The target is 7,8-dihydroneopterin aldolase from Burkholderiales.

Target sequence: MPTRRIFISGLALDARIGILEHERRATQPLHIDAEFDIDIMRNVDDHDIHSVLDYRRLREAIVEECTQAHVNLIETLTEQVAARLLADFDEIRSLRLRISKPMAFSDCAAVGVEIQISR

Starting nanobody (VHH), numbered sequentially along the chain: EVQLVESGGGLVQPGRSLTLSCAASGFTIDKYGMGWYRQAPGKQRELVAAILLFVINYADSVKGRFTISRDNAKNSIYLQMNSLRPEDTALYYCALSRRNSSFLPEGEVDYWGQGTQVTVSS

Folding the sequences together gives this model.
Amino acid sequence: MPTRRIFISGLALDARIGILEHERRATQPLHIDAEFDIDIMRNVDDHDIHSVLDYRRLREAIVEECTQAHVNLIETLTEQVAARLLADFDEIRSLRLRISKPMAFSDCAAVGVEIQISR
Amino acid sequence: EVQLVESGGGLVQPGRSLTLSCAASGFTIDKYGMGWYRQAPGKQRELVAAILLFVINYADSVKGRFTISRDNAKNSIYLQMNSLRPEDTALYYCALSRRNSSFLPEGEVDYWGQGTQVTVSS
């Protein structure tokens, strides 16, 4: 069965995440990379956005989940975002999601967590 | 017609346990946000626990004492309440949202149960 991969690369947002006191009081930048493998089950209709999975909806779900509440561990946030995406979008056959803290260490470009989930 | 029916409430002594159940009908729950809210007299309704797929969130006041679970085959969720305290006394509501936030915000709840009373007293 052929598949299509939708991707979101380098989505930047501010989130309250972490266990440190200053992290609890203020937001910090996160970078999000995601890949969505979708089964190609129907023809694309150039005049109907509903014939494809709209990546704007994927982006919106990620942003909403990351900014609703303080989360202590990046592992927890990553699982929460993945669960939201899989629950909202039955079309997703598999999901790769990486959430990074670009400001965690001065000698790293970023540190973070990546998860892979298949149906 | 979508219905959520809670059961398992009652009067118990402090330190004891109860299990609440919420059976859903008219709607398959497996991919939706669900959870438990509670309301004590004169207080605002507050989230107790939420479950979305493999993600679970608890209110700070119940972490380590309460456990939410989902049984898709029975179309039900449960709340295991251990080490009950008088401040847990409240009407407990099952909630379901078709908007799938793992935090189950009150404003996004589409269906509420009738509630089941839990009273913790000597």

All structures here are computer models, and every effect on binding is predicted by scoring them, not measured.

## Mutant 1: K31R

K31R, in the binder's CDR1, scores level with the starting design. K31 packs against target D90 and forms a salt bridge with it, whereas arginine keeps the charge but only grazes target A87 and D90. Elsewhere, binder R99 gains a salt bridge to target E64 while approaching the like charge of target R84. These changes may cancel out. The start remains the working design, the best so far and the basis for the next mutant.

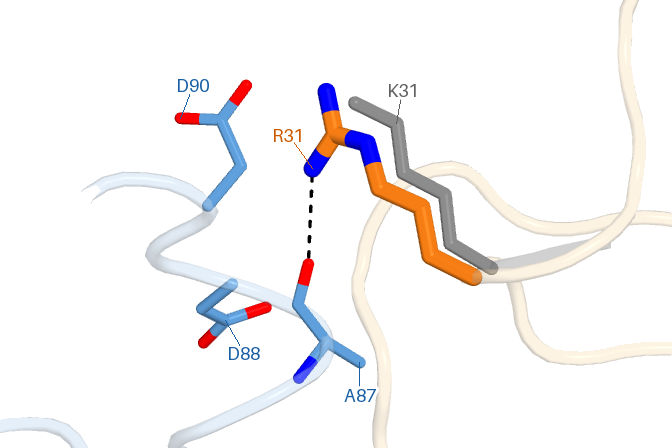
K31R near target A87, D88 and D90, with the old side chain gray, the new one orange and target residues blue. Here and below, any dashes link polar atoms that lie close in one sampled model; the text counts only contacts that most of the models share.

## Mutant 2: N100S

With N100S in CDR3, the binder scores far below the working design. N100 rests against target A87 and hydrogen-bonds both to its backbone and to target D88. The mutant cannot be placed reliably on the target, so we can only infer that serine is too short to replace the amide's bonds.

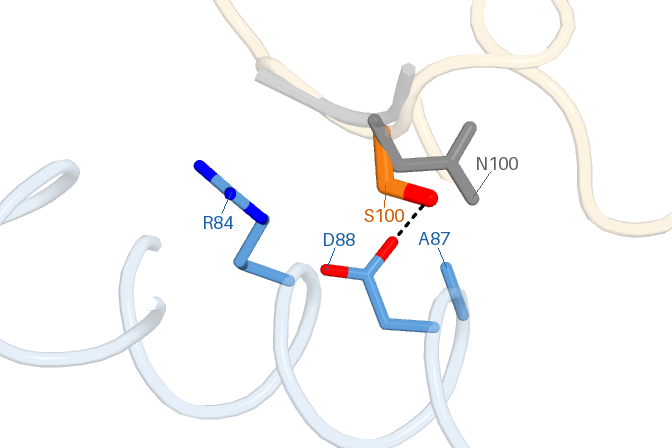
N100S beside target R84, A87 and D88.

## Mutant 3: K31H

K31H scores far below the working design, and its binding geometry is uncertain. Histidine is shorter than lysine and mostly uncharged at neutral pH, which probably makes it a poor partner for the acidic target D90.

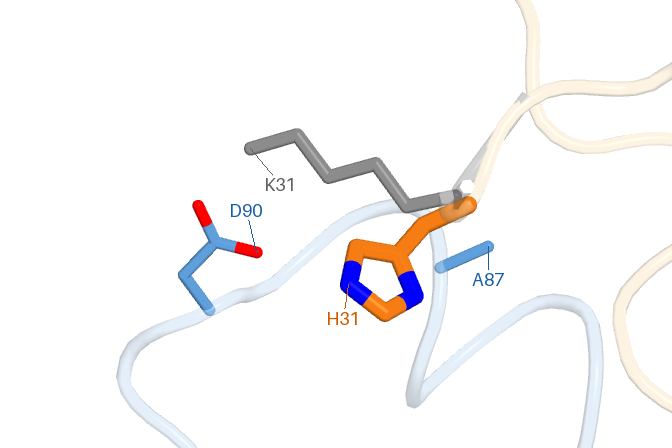
K31H laid onto the earlier design's pose, with target A87 and D90.

## Mutant 4: E108N

The CDR3 mutation E108N scores above the working design and is carried forward. E108 only brushes target Q68, and N108 has no consistent target contact. Binder N100 even loses its hydrogen bond to the backbone of target A87. Removing a negative charge may help against a site rich in acidic residues, but the contacts do not explain the gain.

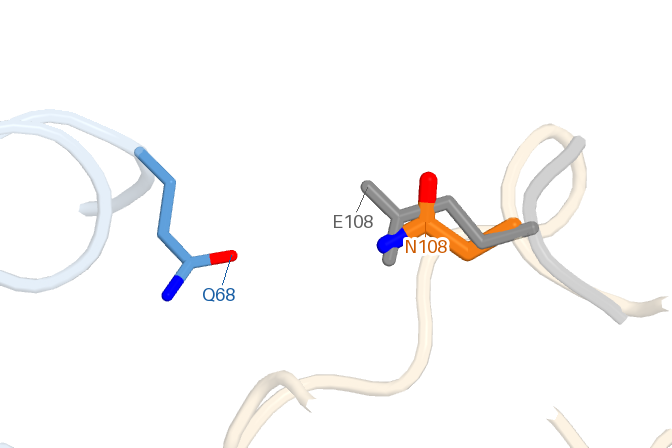
E108N with target Q68.

## Mutant 5: N100H

N100H scores below the working design. At this stage, N100 hydrogen-bonds to target D88 and, through its own backbone, to target R84. Histidine keeps a bond to D88, lies against target A87 and D88, and bonds to both their backbones, but the R84 link disappears. That link may matter more than the additions: extra contacts need not improve a design.

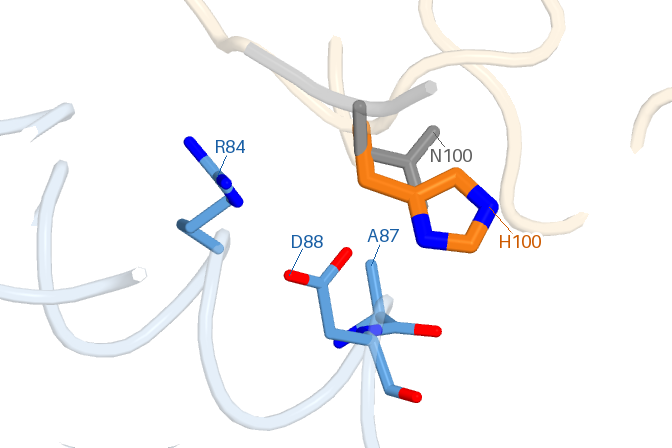
N100H among target R84, A87 and D88.

## Mutant 6: F54L

In CDR2, F54L scores far below the working design. The F54 ring sits against target E79, A82 and A83 on a helix and I117 on a strand. No dependable arrangement emerges for the leucine mutant. Leucine is also hydrophobic, so the patch seems to favor the broad, flat shape of the ring.

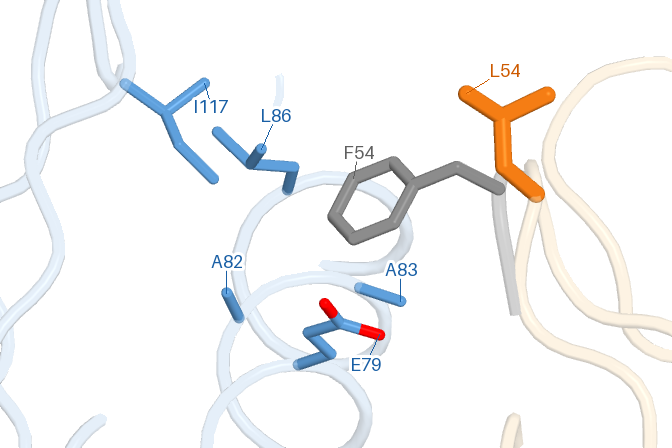
F54L with target E79, A82, A83, L86 and I117.

## Mutant 7: S101E

The CDR3 mutant S101E scores below the working design. Serine's hydrogen bond to target Q68 is lost, and the new carboxylate lies near target E64, where repulsion is likely. Neighbors are affected too: binder N100 loses its backbone bond to target R84, and binder F103 no longer rests on target Q68.

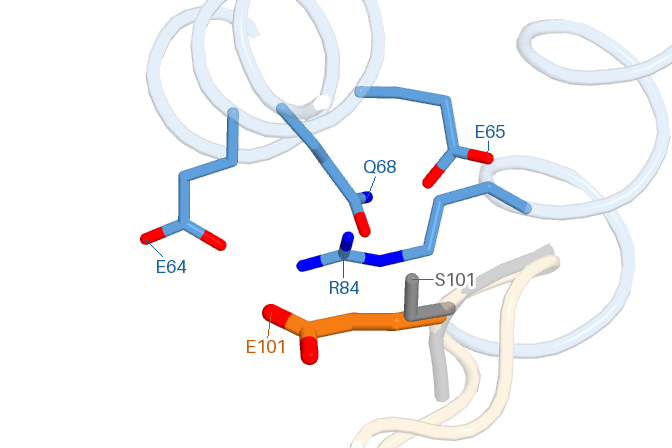
S101E with target E64, E65, Q68 and R84.

## Mutant 8: V55I

V55I, in CDR2, scores far below the working design. V55 fits against target E79, Q80 and A83, while the isoleucine mutant gives no trustworthy model of the complex. A plausible reading is that this helix face leaves no room for even one more methylene group.

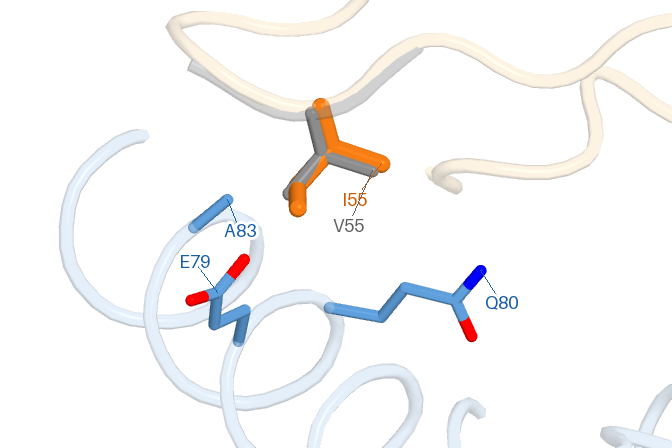
V55I beside target E79, Q80 and A83.

## Mutant 9: N100R

N100R scores far below the working design, with no clear placement on the target. Arginine could in principle pair with target D88, but its length probably disrupts the compact arrangement in which asparagine bonds to both D88 and target R84.

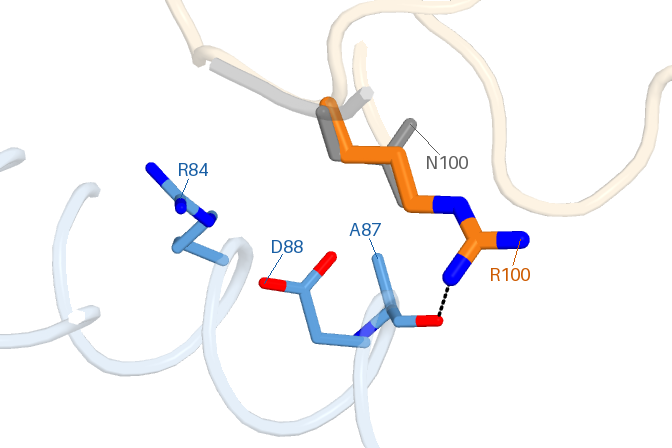
N100R with target R84, A87 and D88.

## Mutant 10: K31R

K31R, now made alongside E108N, scores above the working design and is kept. Lysine's salt bridge to target D90 gives way to glancing contact with target A87 and D90, which does not account for the improvement. The same mutation was neutral in mutant 1, so its predicted effect appears to depend on the rest of the binder.

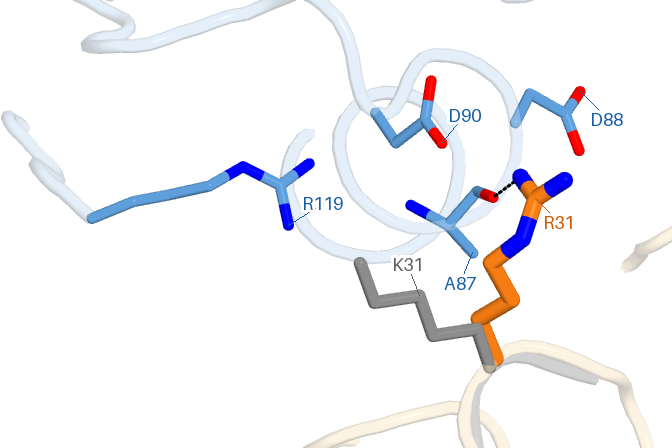
K31R near target A87, D88, D90 and R119.

## Mutant 11: R31F

With R31F, the binder scores far below the working design. Arginine touches target A87 and D90 only lightly, yet replacing it leaves the modelled complex uncertain. Together with K31H, this suggests that a flexible, positive side chain suits the neighborhood of D90 better than a ring does.

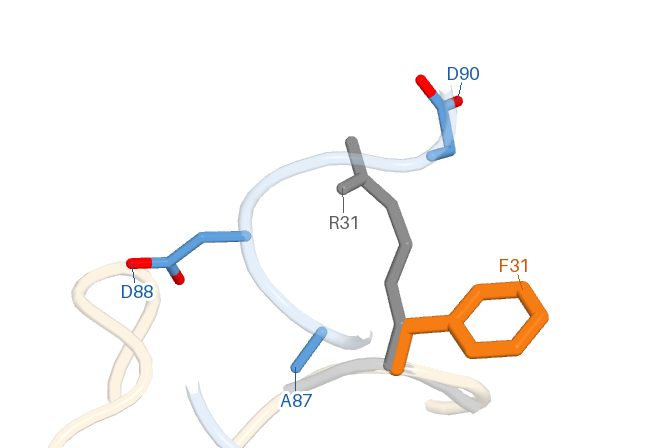
R31F laid onto the earlier design's pose, with target A87, D88 and D90.

## Mutant 12: F103I

F103I, in CDR3, scores far above the working design and becomes part of it. Phenylalanine contacts target Q68, A69 and Q80, whereas isoleucine touches only Q68. Meanwhile, the adjacent binder residue S102 gains a hydrogen bond to Q68. The smaller side chain may let CDR3 settle against this target loop in a way that favors the polar contact.

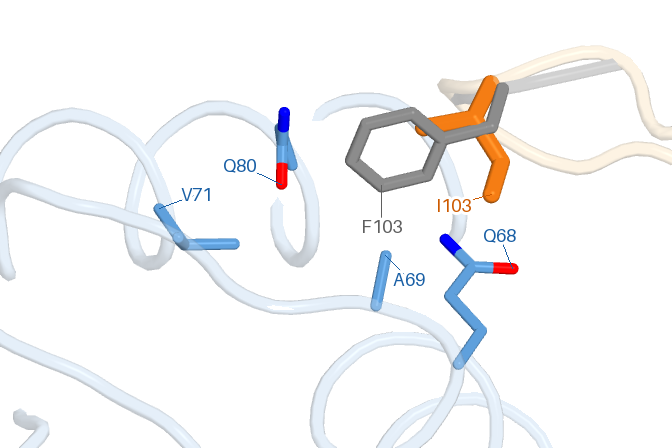
F103I with target Q68, A69, V71 and Q80.

## Mutant 13: N100R

Repeated with K31R and F103I in place, N100R again scores far below the working design. Asparagine still bonds to target R84 and D88, and the arginine mutant still lacks a reliable placement. Here the new background does not change the result, consistent with a local problem of fit.

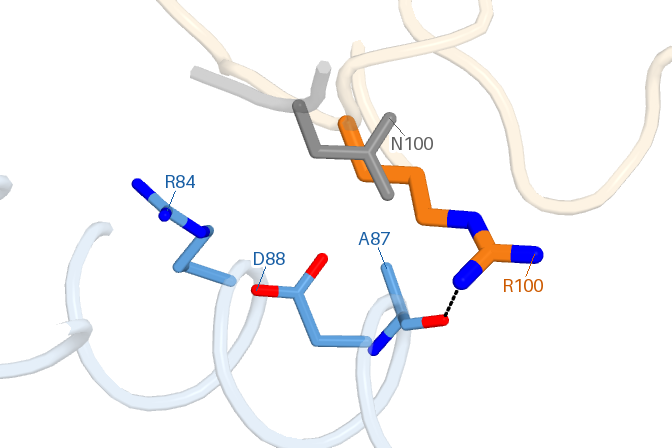
N100R beside target R84, A87 and D88.

## Mutant 14: L53F

The CDR2 mutation L53F scores far below the working design. Leucine nestles against target A83, L86 and A87, and phenylalanine keeps the latter two but loses A83. The rigid ring probably cannot follow the helix surface as closely as the branched leucine.

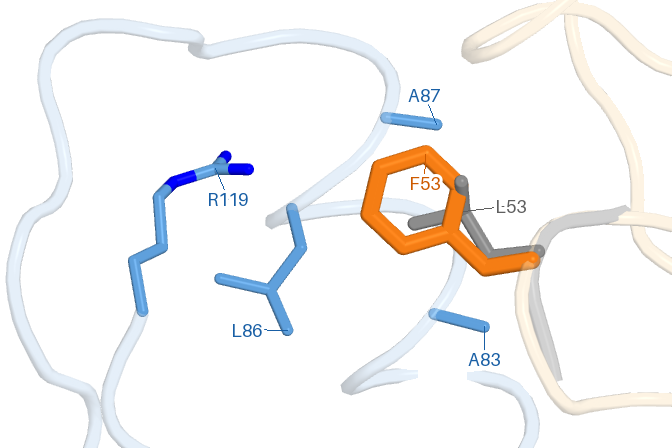
L53F with target A83, L86, A87 and R119.

## Mutant 15: F54V

F54V scores below the working design. Valine holds no lasting contact with the target, giving up the ring's packing against E79, A82, A83 and I117. Both aliphatic replacements thus point to a need for the ring's reach and shape. Size alone does not set the penalty, however, since the larger leucine cost more in an earlier background.

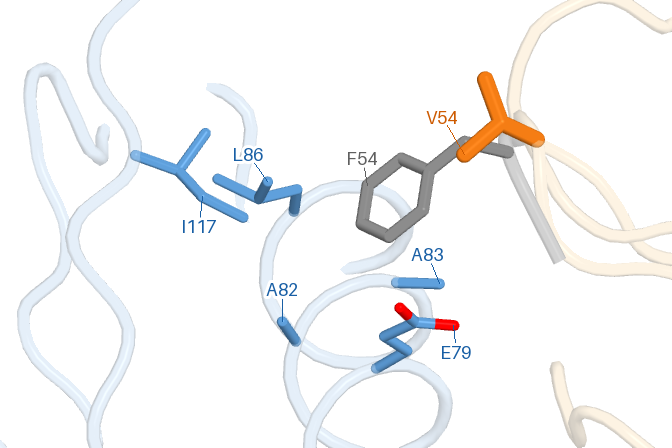
F54V with target E79, A82, A83, L86 and I117.

## Mutant 16: L52I

L52I, in CDR2, scores far below the working design. Leucine lies against target R84 and A87, but its isomer reaches only A87. Binder N100 also gains packing against A87 and loses its backbone bond to R84. Moving the branch point toward the backbone therefore seems to disturb how both CDR2 and CDR3 meet R84.

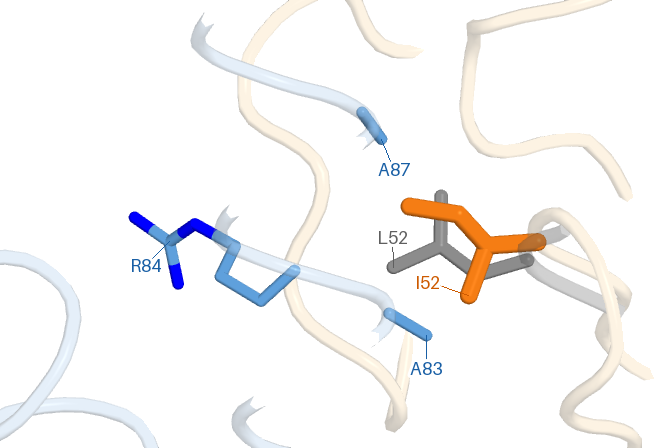
L52I beside target A83, R84 and A87.

## The final design

The best design is mutant 12, which carries K31R, F103I and E108N. It scores far above the start, and its interface is predicted with confidence.

Final sequence: EVQLVESGGGLVQPGRSLTLSCAASGFTIDRYGMGWYRQAPGKQRELVAAILLFVINYADSVKGRFTISRDNAKNSIYLQMNSLRPEDTALYYCALSRRNSSILPEGNVDYWGQGTQVTVSS

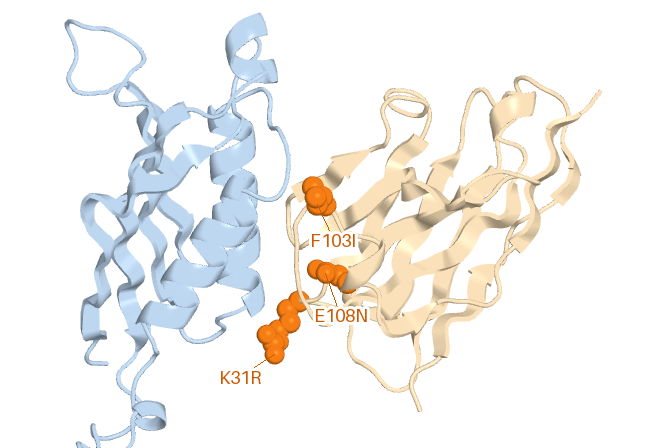
The final complex, with the target pale blue, the binder pale orange and the side chains changed by K31R, F103I and E108N as orange spheres.

## What this target wants

The predictions favor a closely fitted hydrophobic CDR2 against the target helix running from E79 to A87. Binder L52, L53 and V55 supply aliphatic packing, and the F54 ring also reaches target I117. Even conservative replacements at these positions score lower. Binder N57, which is never varied, adds a hydrogen bond to target Q80.

In CDR3, the models favor compact, neutral, polar side chains: N100 for target R84 and D88, S101 for target Q68, and S102 for target E65 and Q68. Isoleucine is preferred to phenylalanine at binder position 103, and asparagine to glutamate at 108. In CDR1, position 31 does best with a long, positive side chain near target D90, and in the final model R31 hydrogen-bonds to the backbone of target A87.

The predictions argue against rings at binder position 31, reshaping 52 to 55, replacing the asparagine at 100, and placing a negative charge at 101 beside target E64.